Interviewer: The target is acylphosphatase: MKKRLEAKVYGRVQVVMFRDFTQRNARKLGLTGFARNETDGTVWVVAEGEEEKLKLLLAKLNRGPMFARVEEVEIEWKEPSGKFRDFAIEYAN

The starting antibody Fv is: VH: QVQLVQSGAEVKKPGASVKVSCKAFGYIFTDQALHWVRQAPGQGLEWVGWILPRYGRTRYAQKFQGRVTMTRDTSISTAYMELSRLRSDDTAVYYCARAAGSSGKAFDSWGQGTMVTVSS VL: DIQMTQSPSSVSASVGDRVTIACQASQYISNFLNWYQQRPGKAPQLLIYKASTLQSGVPSRFSGSGSGTDFTLTINSLQPEDFATYYCQQSFIVPLTFGGGTKLEIK

In silico complex, binder last:
Amino acid sequence: MKKRLEAKVYGRVQVVMFRDFTQRNARKLGLTGFARNETDGTVWVVAEGEEEKLKLLLAKLNRGPMFARVEEVEIEWKEPSGKFRDFAIEYAN
Amino acid sequence: QVQLVQSGAEVKKPGASVKVSCKAFGYIFTDQALHWVRQAPGQGLEWVGWILPRYGRTRYAQKFQGRVTMTRDTSISTAYMELSRLRSDDTAVYYCARAAGSSGKAFDSWGQGTMVTVSS
Amino acid sequence: DIQMTQSPSSVSASVGDRVTIACQASQYISNFLNWYQQRPGKAPQLLIYKASTLQSGVPSRFSGSGSGTDFTLTINSLQPEDFATYYCQQSFIVPLTFGGGTKLEIK
């Protein structure tokens, strides 16, 4: 069953290659969407795909890459947009 | 080694506020989140929220939103939890606890607890 | 919110016995499950994190297993100091939630 996961990742999660880590894991899981650093120090993640694969991504987000300190992952489940073709790193200007 | 030392017991009337302190020793206070967890007499454990001391960023359980304020003073490695508009069901032991970051966010060090009693 | 259900709520056992405590999450939590021991009048102490990893200084008679929603704490060859209350806790999503506890009493 296809779903959309929206996640806000709190902690020491910027400048630790978190978005790269997220992209690699999402692509391996066949998920589409993006990860973006936010001005409030969080990482915003939008992922779409099979619900079971999204749950595995959520476990990866909670773990984070080697130098991250993930304090909280705040999530929301939504209906998929179907508009993503890959998993990208986005930049907020 | 890591140690968290909390302020002493408090007795309050309904409608008052309480401020509990937690002084940290044995680690870099600004590097890890500090959580607050409470336990009513004879009951289980309930998460209240966390503070990340470097910048003072906080997140609170929805149940406490609007009544709890977590702050810190980095110069003395001390965190604070203030709970306002107290009710009898806020009677509990309040613990501060350090979360181990990327290793699964377990509480690997706990304060001794602060009993807060709310009675008319 | 993720509800954590522990069973049994209490158990009586003798020194030397093997005891198993179950913890079930209402939703998938991967291995983000921690176990704590609490003696009367004391703060909880971490025993196991990430479902199966022993905290430093915890005796090897403690072990944890499980993933997903079903988890188990096992204590082999109970010692007198093991009579306490045990809590599981999920650290997957907020609010962080605890099981109701299992009181282990000497028989």

Where does it sit?

Designer: Against a target helix spanning K55 to R63 and strands carrying Y10 and R69 to I75. Binder residues are marked VH or VL, and numbering is sequential along each chain. All structures and outcomes here are computed, not measured.

Interviewer: VL S91 grazes target N62, while VL F92 rests on L58, A59 and N62. Following VL S91F and F92S, how does binding compare with the start?

Designer: It is predicted to be far worse, with no reliable pose. Serine probably cannot cover the helix's hydrophobic patch, though either mutation could be responsible.

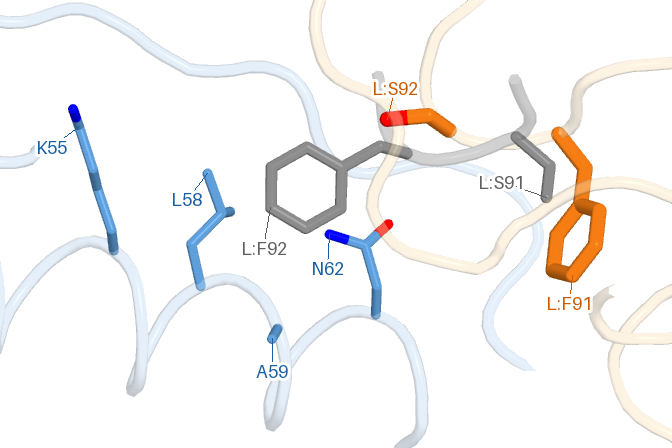
VL S91F and F92S near target L58, A59 and N62, with old side chains gray, new ones orange and target residues blue. Each close-up shows one of several predicted models, with close polar atoms joined by dashes; a bond that most other predictions lack is treated as absent in the text.

Interviewer: At those same helix-facing positions, how does VL S91G with F92G compare in affinity?

Designer: Its predicted affinity falls far short of the parent sequence, our best so far. No dependable pose emerges; the glycines remove a ring and may loosen the loop.

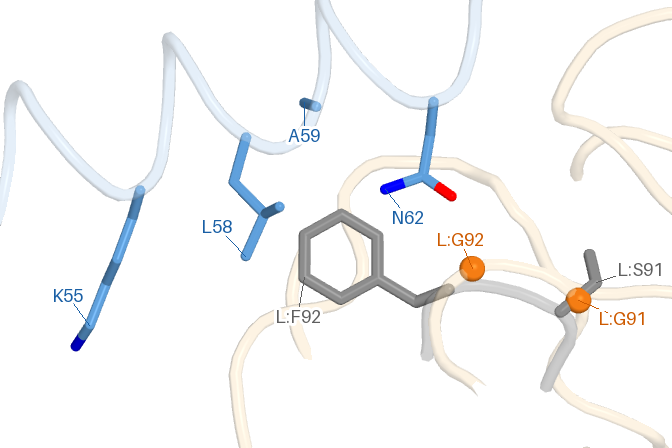
VL S91G and F92G laid onto the parent pose, near target L58, A59 and N62.

Interviewer: VL F32 lies against target N62 and R63. If I combine VL F32E with F92S, does binding go down?

Designer: Yes, predicted binding drops steeply, and placement is uncertain. Losing both rings plausibly strips much of the packing against the helix.

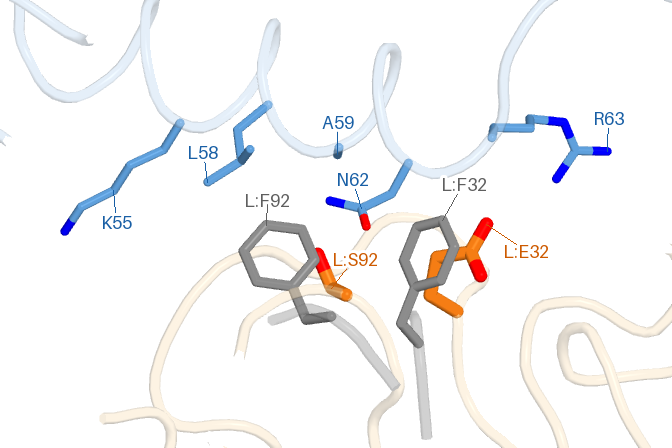
VL F32E and F92S near target L58, A59, N62 and R63.

Interviewer: VL N31 hydrogen-bonds to target R63, which VL F32 also touches. Is VL N31G with F32L bad news?

Designer: Yes, very bad news for predicted binding. Without a trustworthy pose, I can only suspect the missing amide and ring.

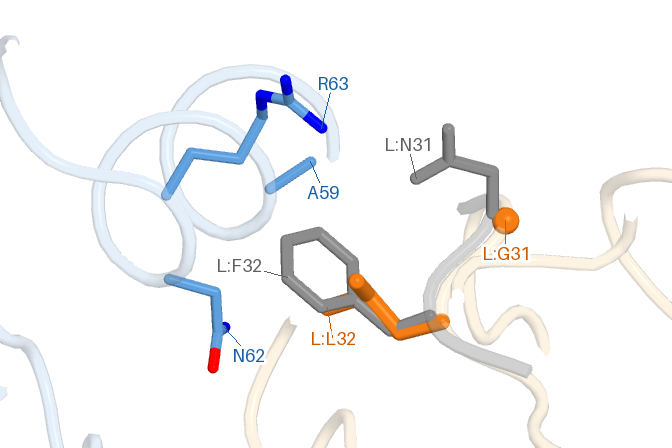
VL N31G and F32L near target A59, N62 and R63.

Interviewer: VL I93 touches target I75. Does VL I93V, with VL F32A at the helix, strengthen or weaken the complex?

Designer: It weakens the modelled complex greatly, leaving the pose unresolved. Both side chains shrink, which may open gaps.

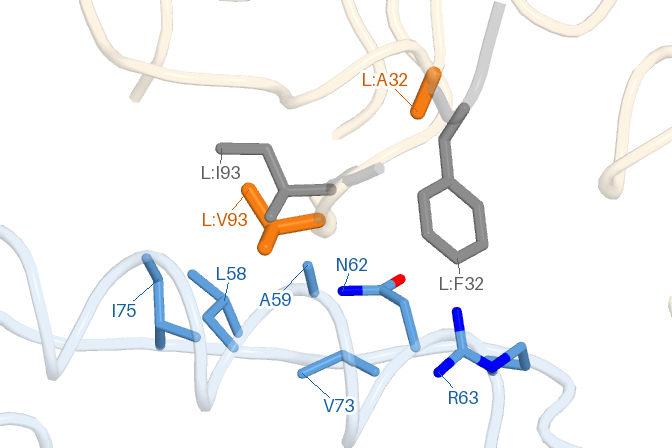
VL F32A and I93V near target N62, R63 and I75.

Interviewer: VH K105 hydrogen-bonds to target N62 and touches E71; VH S102 has no stable contact. Would VH S102L with K105N bind weaker or stronger?

Designer: Much weaker, the prediction says, with no clear pose. Asparagine may be too short to span helix and strand.

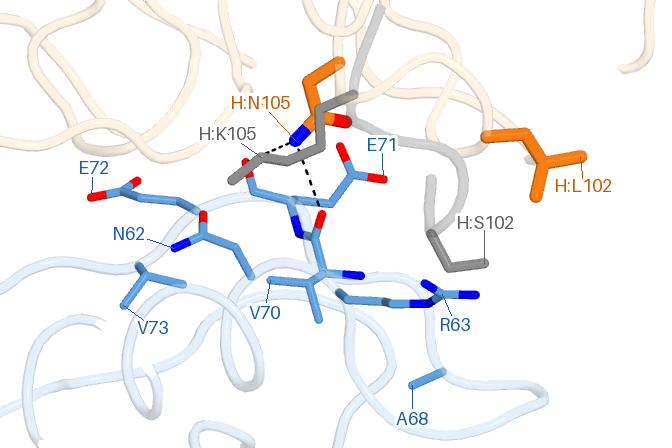
VH S102L and K105N near target N62, E71 and E72.

Interviewer: VH W50 touches target Y10 and hydrogen-bonds to E72; VL S30 brushes A59 and R63. Following VH W50K and VL S30I, how does binding compare?

Designer: It is computed to be far worse. The pose is unreliable, but flexible lysine probably cannot replace tryptophan's broad packing surface.

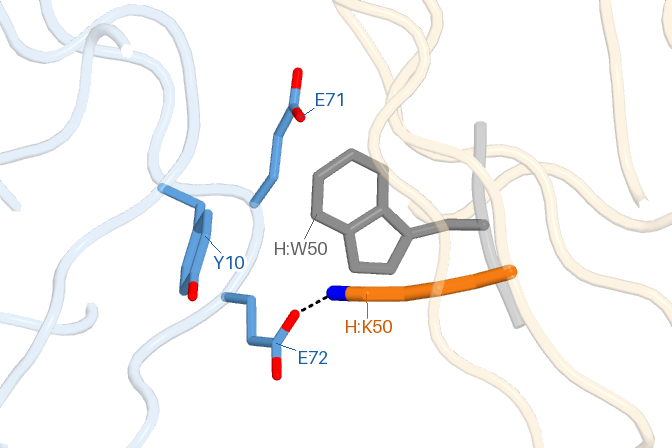
VH W50K near target Y10, E71 and E72.

Interviewer: VL F92 covers the helix, and VL V94 touches target E72. How does VL F92W with V94Y compare in affinity?

Designer: It closely matches the parent sequence in prediction and is not kept. In a shifted pose, VL W92 covers target K55, L58 and A59, and VL Y94 hydrogen-bonds to E72. VH W50 and R59 lose their polar bonds to target E72, so gains and losses may cancel.

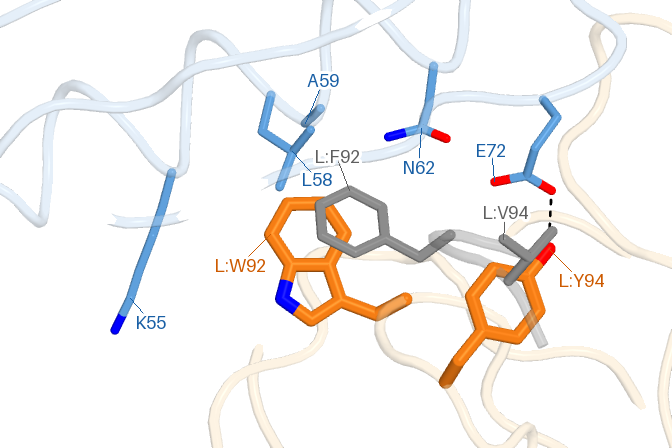
VL F92W and V94Y near target K55, L58, A59 and E72.

Interviewer: If I introduce VL S91F and F92V, at the pair beside target N62, does binding go down?

Designer: Yes, predicted binding drops sharply, with no settled pose. Valine may be too small for the patch, or the added phenylalanine may crowd the loop.

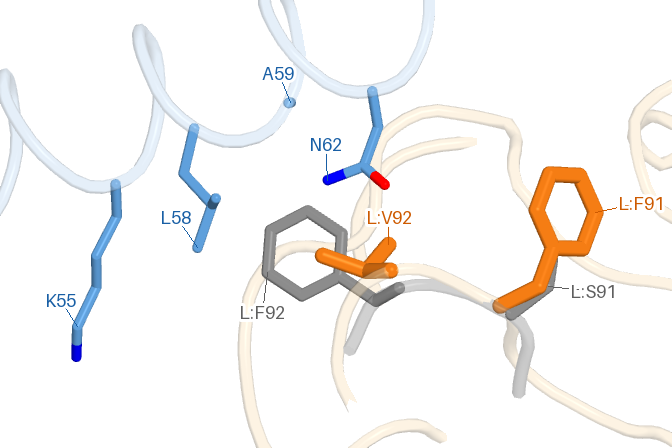
VL S91F and F92V near target L58, A59 and N62.

Interviewer: VH A100 has no lasting contact, and VH G101 skims target R69 and V70. Is VH A100N with G101A bad news?

Designer: No, it's very good news for predicted binding, and this becomes the parent sequence. VH A101 packs against target R69, and VH D31 gains a salt bridge and backbone hydrogen bond there, although a few contacts elsewhere go. VH N100 makes no steady contact. Replacing glycine may stiffen the loop, but neither mutation is tested alone.

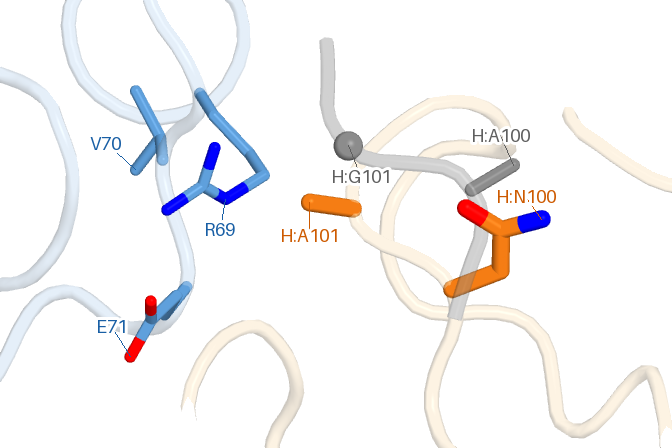
VH A100N and G101A near target R69, V70 and E71.

Interviewer: VH D31 now holds target R69, and VH L52 lies on Y10 and E72. Does VH D31N with L52Q strengthen or weaken the complex?

Designer: It weakens it in the model. VH N31 hydrogen-bonds to target R69 without the salt bridge, VH Q52 bonds to E71, and VH Y55 leaves Y10 and G11. The new hydrogen bonds apparently don't repay the lost charge and packing.

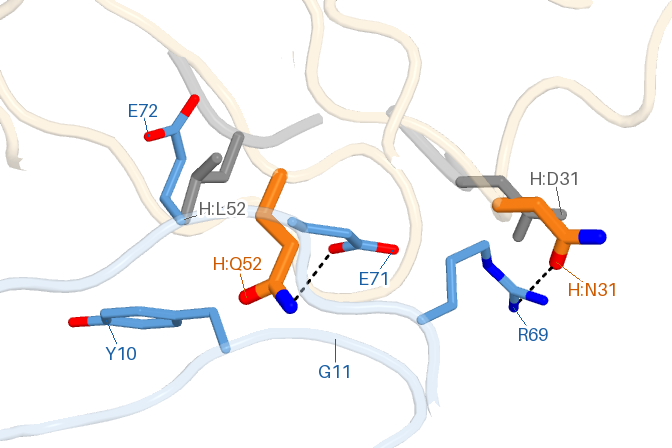
VH D31N and L52Q near target Y10, R69, E71 and E72.

Interviewer: VH R57 touches target Y10 and salt-bridges E74; VL F32 now rests on A59 and N62. Would VH R57G with VL F32W bind weaker or stronger?

Designer: Much weaker, by prediction. Glycine holds neither partner, and tryptophan keeps only target N62. Losing the arginine is a likely cost, though the larger ring may also fit poorly.

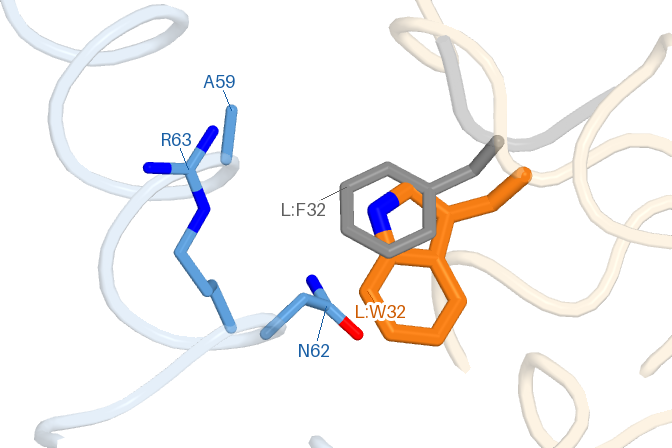
VL F32W near target A59, N62 and R63.

Interviewer: VH A101 touches target R69, and VL Y28 lies along K55 and L56. Following VH A101V and VL Y28R, how does binding compare?

Designer: It is predicted to be worse. Valine reaches target R69, V70 and E71, and arginine salt-bridges E52. Losing the tyrosine's packing and the VH D31 bridge to target R69 may outweigh those gains.

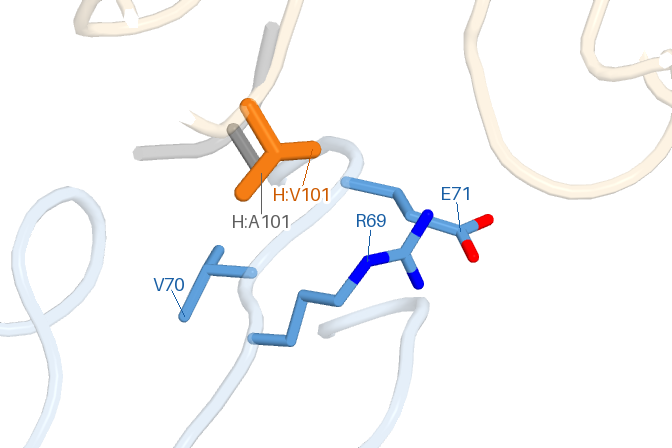
VH A101V near target R69, V70 and E71.

Interviewer: Neither VH G56 nor VL S91 now contacts the target steadily. How does VH G56D with VL S91N compare in affinity?

Designer: It outperforms the parent sequence in prediction, so both mutations carry forward. Neither new residue makes a steady contact, so the contacts don't explain this round.

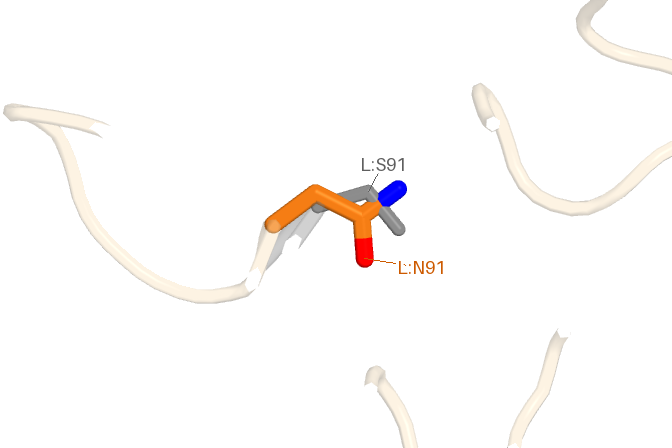
VL S91N, with no target residue close enough to draw.

Interviewer: VH Y55 touches target Y10 and T42 and hydrogen-bonds to the G11 backbone. If I introduce VH Y55V, with VL F32Q at the helix, does binding go down?

Designer: Yes, modelled binding drops. Valine keeps only target Y10, while glutamine hydrogen-bonds to N62 but loses A59. The original rings probably fit these surfaces more fully.

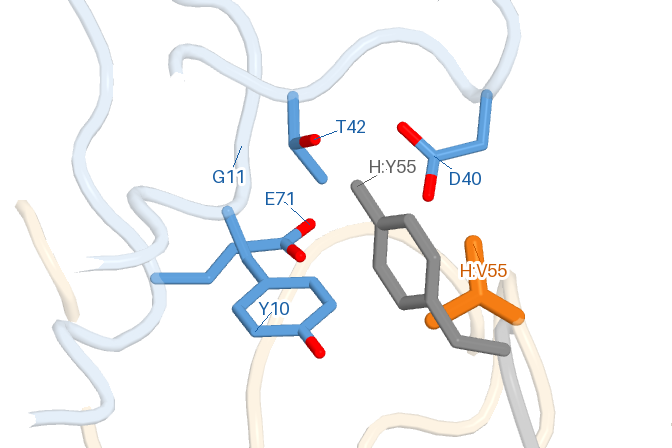
VH Y55V near target Y10, G11 and T42.

Interviewer: VH K105 now salt-bridges target E72 besides contacting N62 and E71; VH I28 has no stable partner. Is VH I28T with K105R bad news?

Designer: Neither good nor bad for predicted binding, so the parent sequence stays. Arginine gives up the bridge but adds a hydrogen bond to the target N62 backbone and packing on V70, perhaps an even trade.

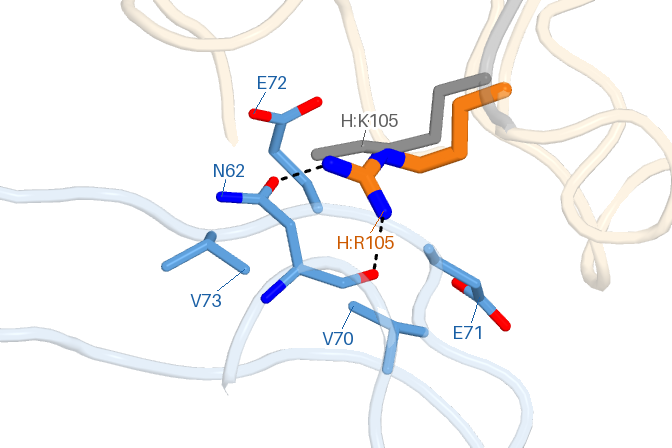
VH K105R near target N62, V70, E71 and E72.

Interviewer: VH D31 has a backbone hydrogen bond with target R69 but sits near like-charged E71; VL F92 covers L58 and A59. Does VH D31H with VL F92D strengthen or weaken the complex?

Designer: It weakens the predicted complex severely, leaving no credible pose. Burying aspartate against a hydrophobic patch is probably costly, and histidine may contribute.

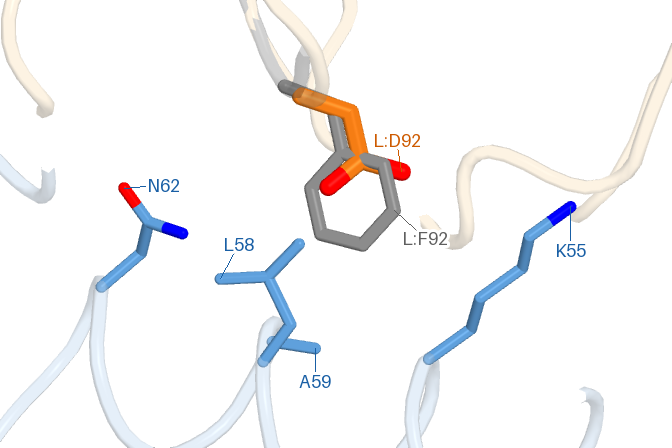
VL F92D laid onto the parent pose, near target K55, L58 and A59.

Interviewer: VH Q32 just reaches target R69, and VH R59 salt-bridges E74. Would VH Q32D with R59N bind weaker or stronger?

Designer: Stronger, by prediction, and both are kept. VH D32 salt-bridges target R69, VH N100 gains a hydrogen bond to it, and VH N59 hydrogen-bonds to target E74. A firmer hold on that arginine may explain the gain.

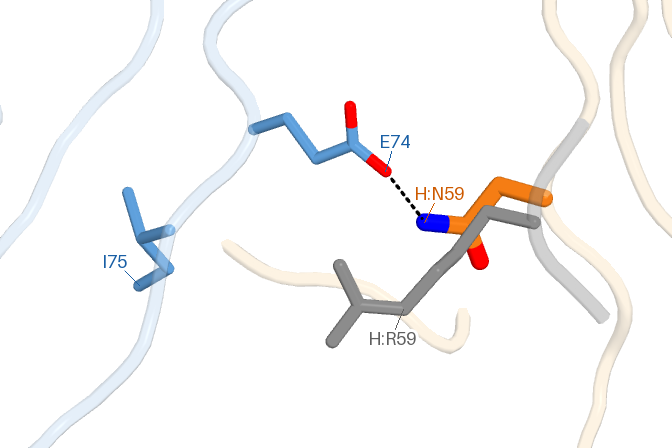
VH R59N near target E74 and I75.

Interviewer: Which design is best overall?

Designer: The one carrying VH Q32D, G56D, R59N, A100N and G101A with VL S91N, predicted to bind far better than the start: VH: QVQLVQSGAEVKKPGASVKVSCKAFGYIFTDDALHWVRQAPGQGLEWVGWILPRYDRTNYAQKFQGRVTMTRDTSISTAYMELSRLRSDDTAVYYCARANASSGKAFDSWGQGTMVTVSS VL: DIQMTQSPSSVSASVGDRVTIACQASQYISNFLNWYQQRPGKAPQLLIYKASTLQSGVPSRFSGSGSGTDFTLTINSLQPEDFATYYCQQNFIVPLTFGGGTKLEIK

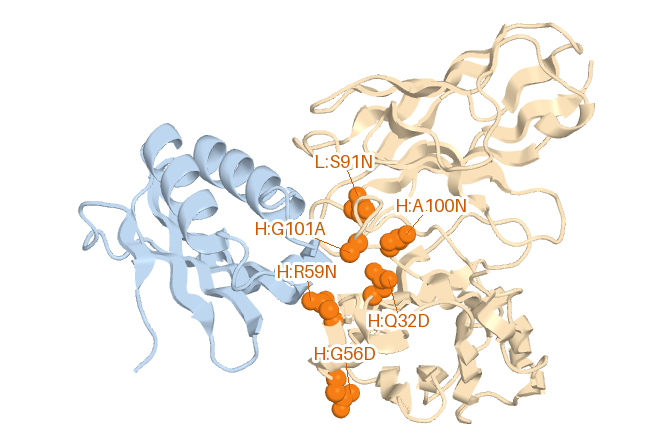
The final complex, with the target pale blue, the binder pale orange and side chains that differ from the start as orange spheres.

Interviewer: What does this target want from a binder?

Designer: Mutations come in pairs here, so individual preferences are inferences. On the helix, the predictions favor aromatic cover: VL F92 on target L58 and A59, VL F32 on A59 and N62, and VL Y28 on K55 and L56. Tryptophan looks tolerable at VL 92, whereas every variant replacing VL F32 fares worse.

On the strands, they favor surrounding target R69 with acidic VH D31 and D32, polar VH N100 and small VH A101. Target Y10 and E72 suit the bulky packing of VH W50, L52 and Y55, while target E74 pairs with VH R57 and N59. A long, basic side chain at VH 105 links helix and strand.

They disfavor small or charged residues at VL 92, shortening VH 57 or 105, and trading established packing for extra polar contacts.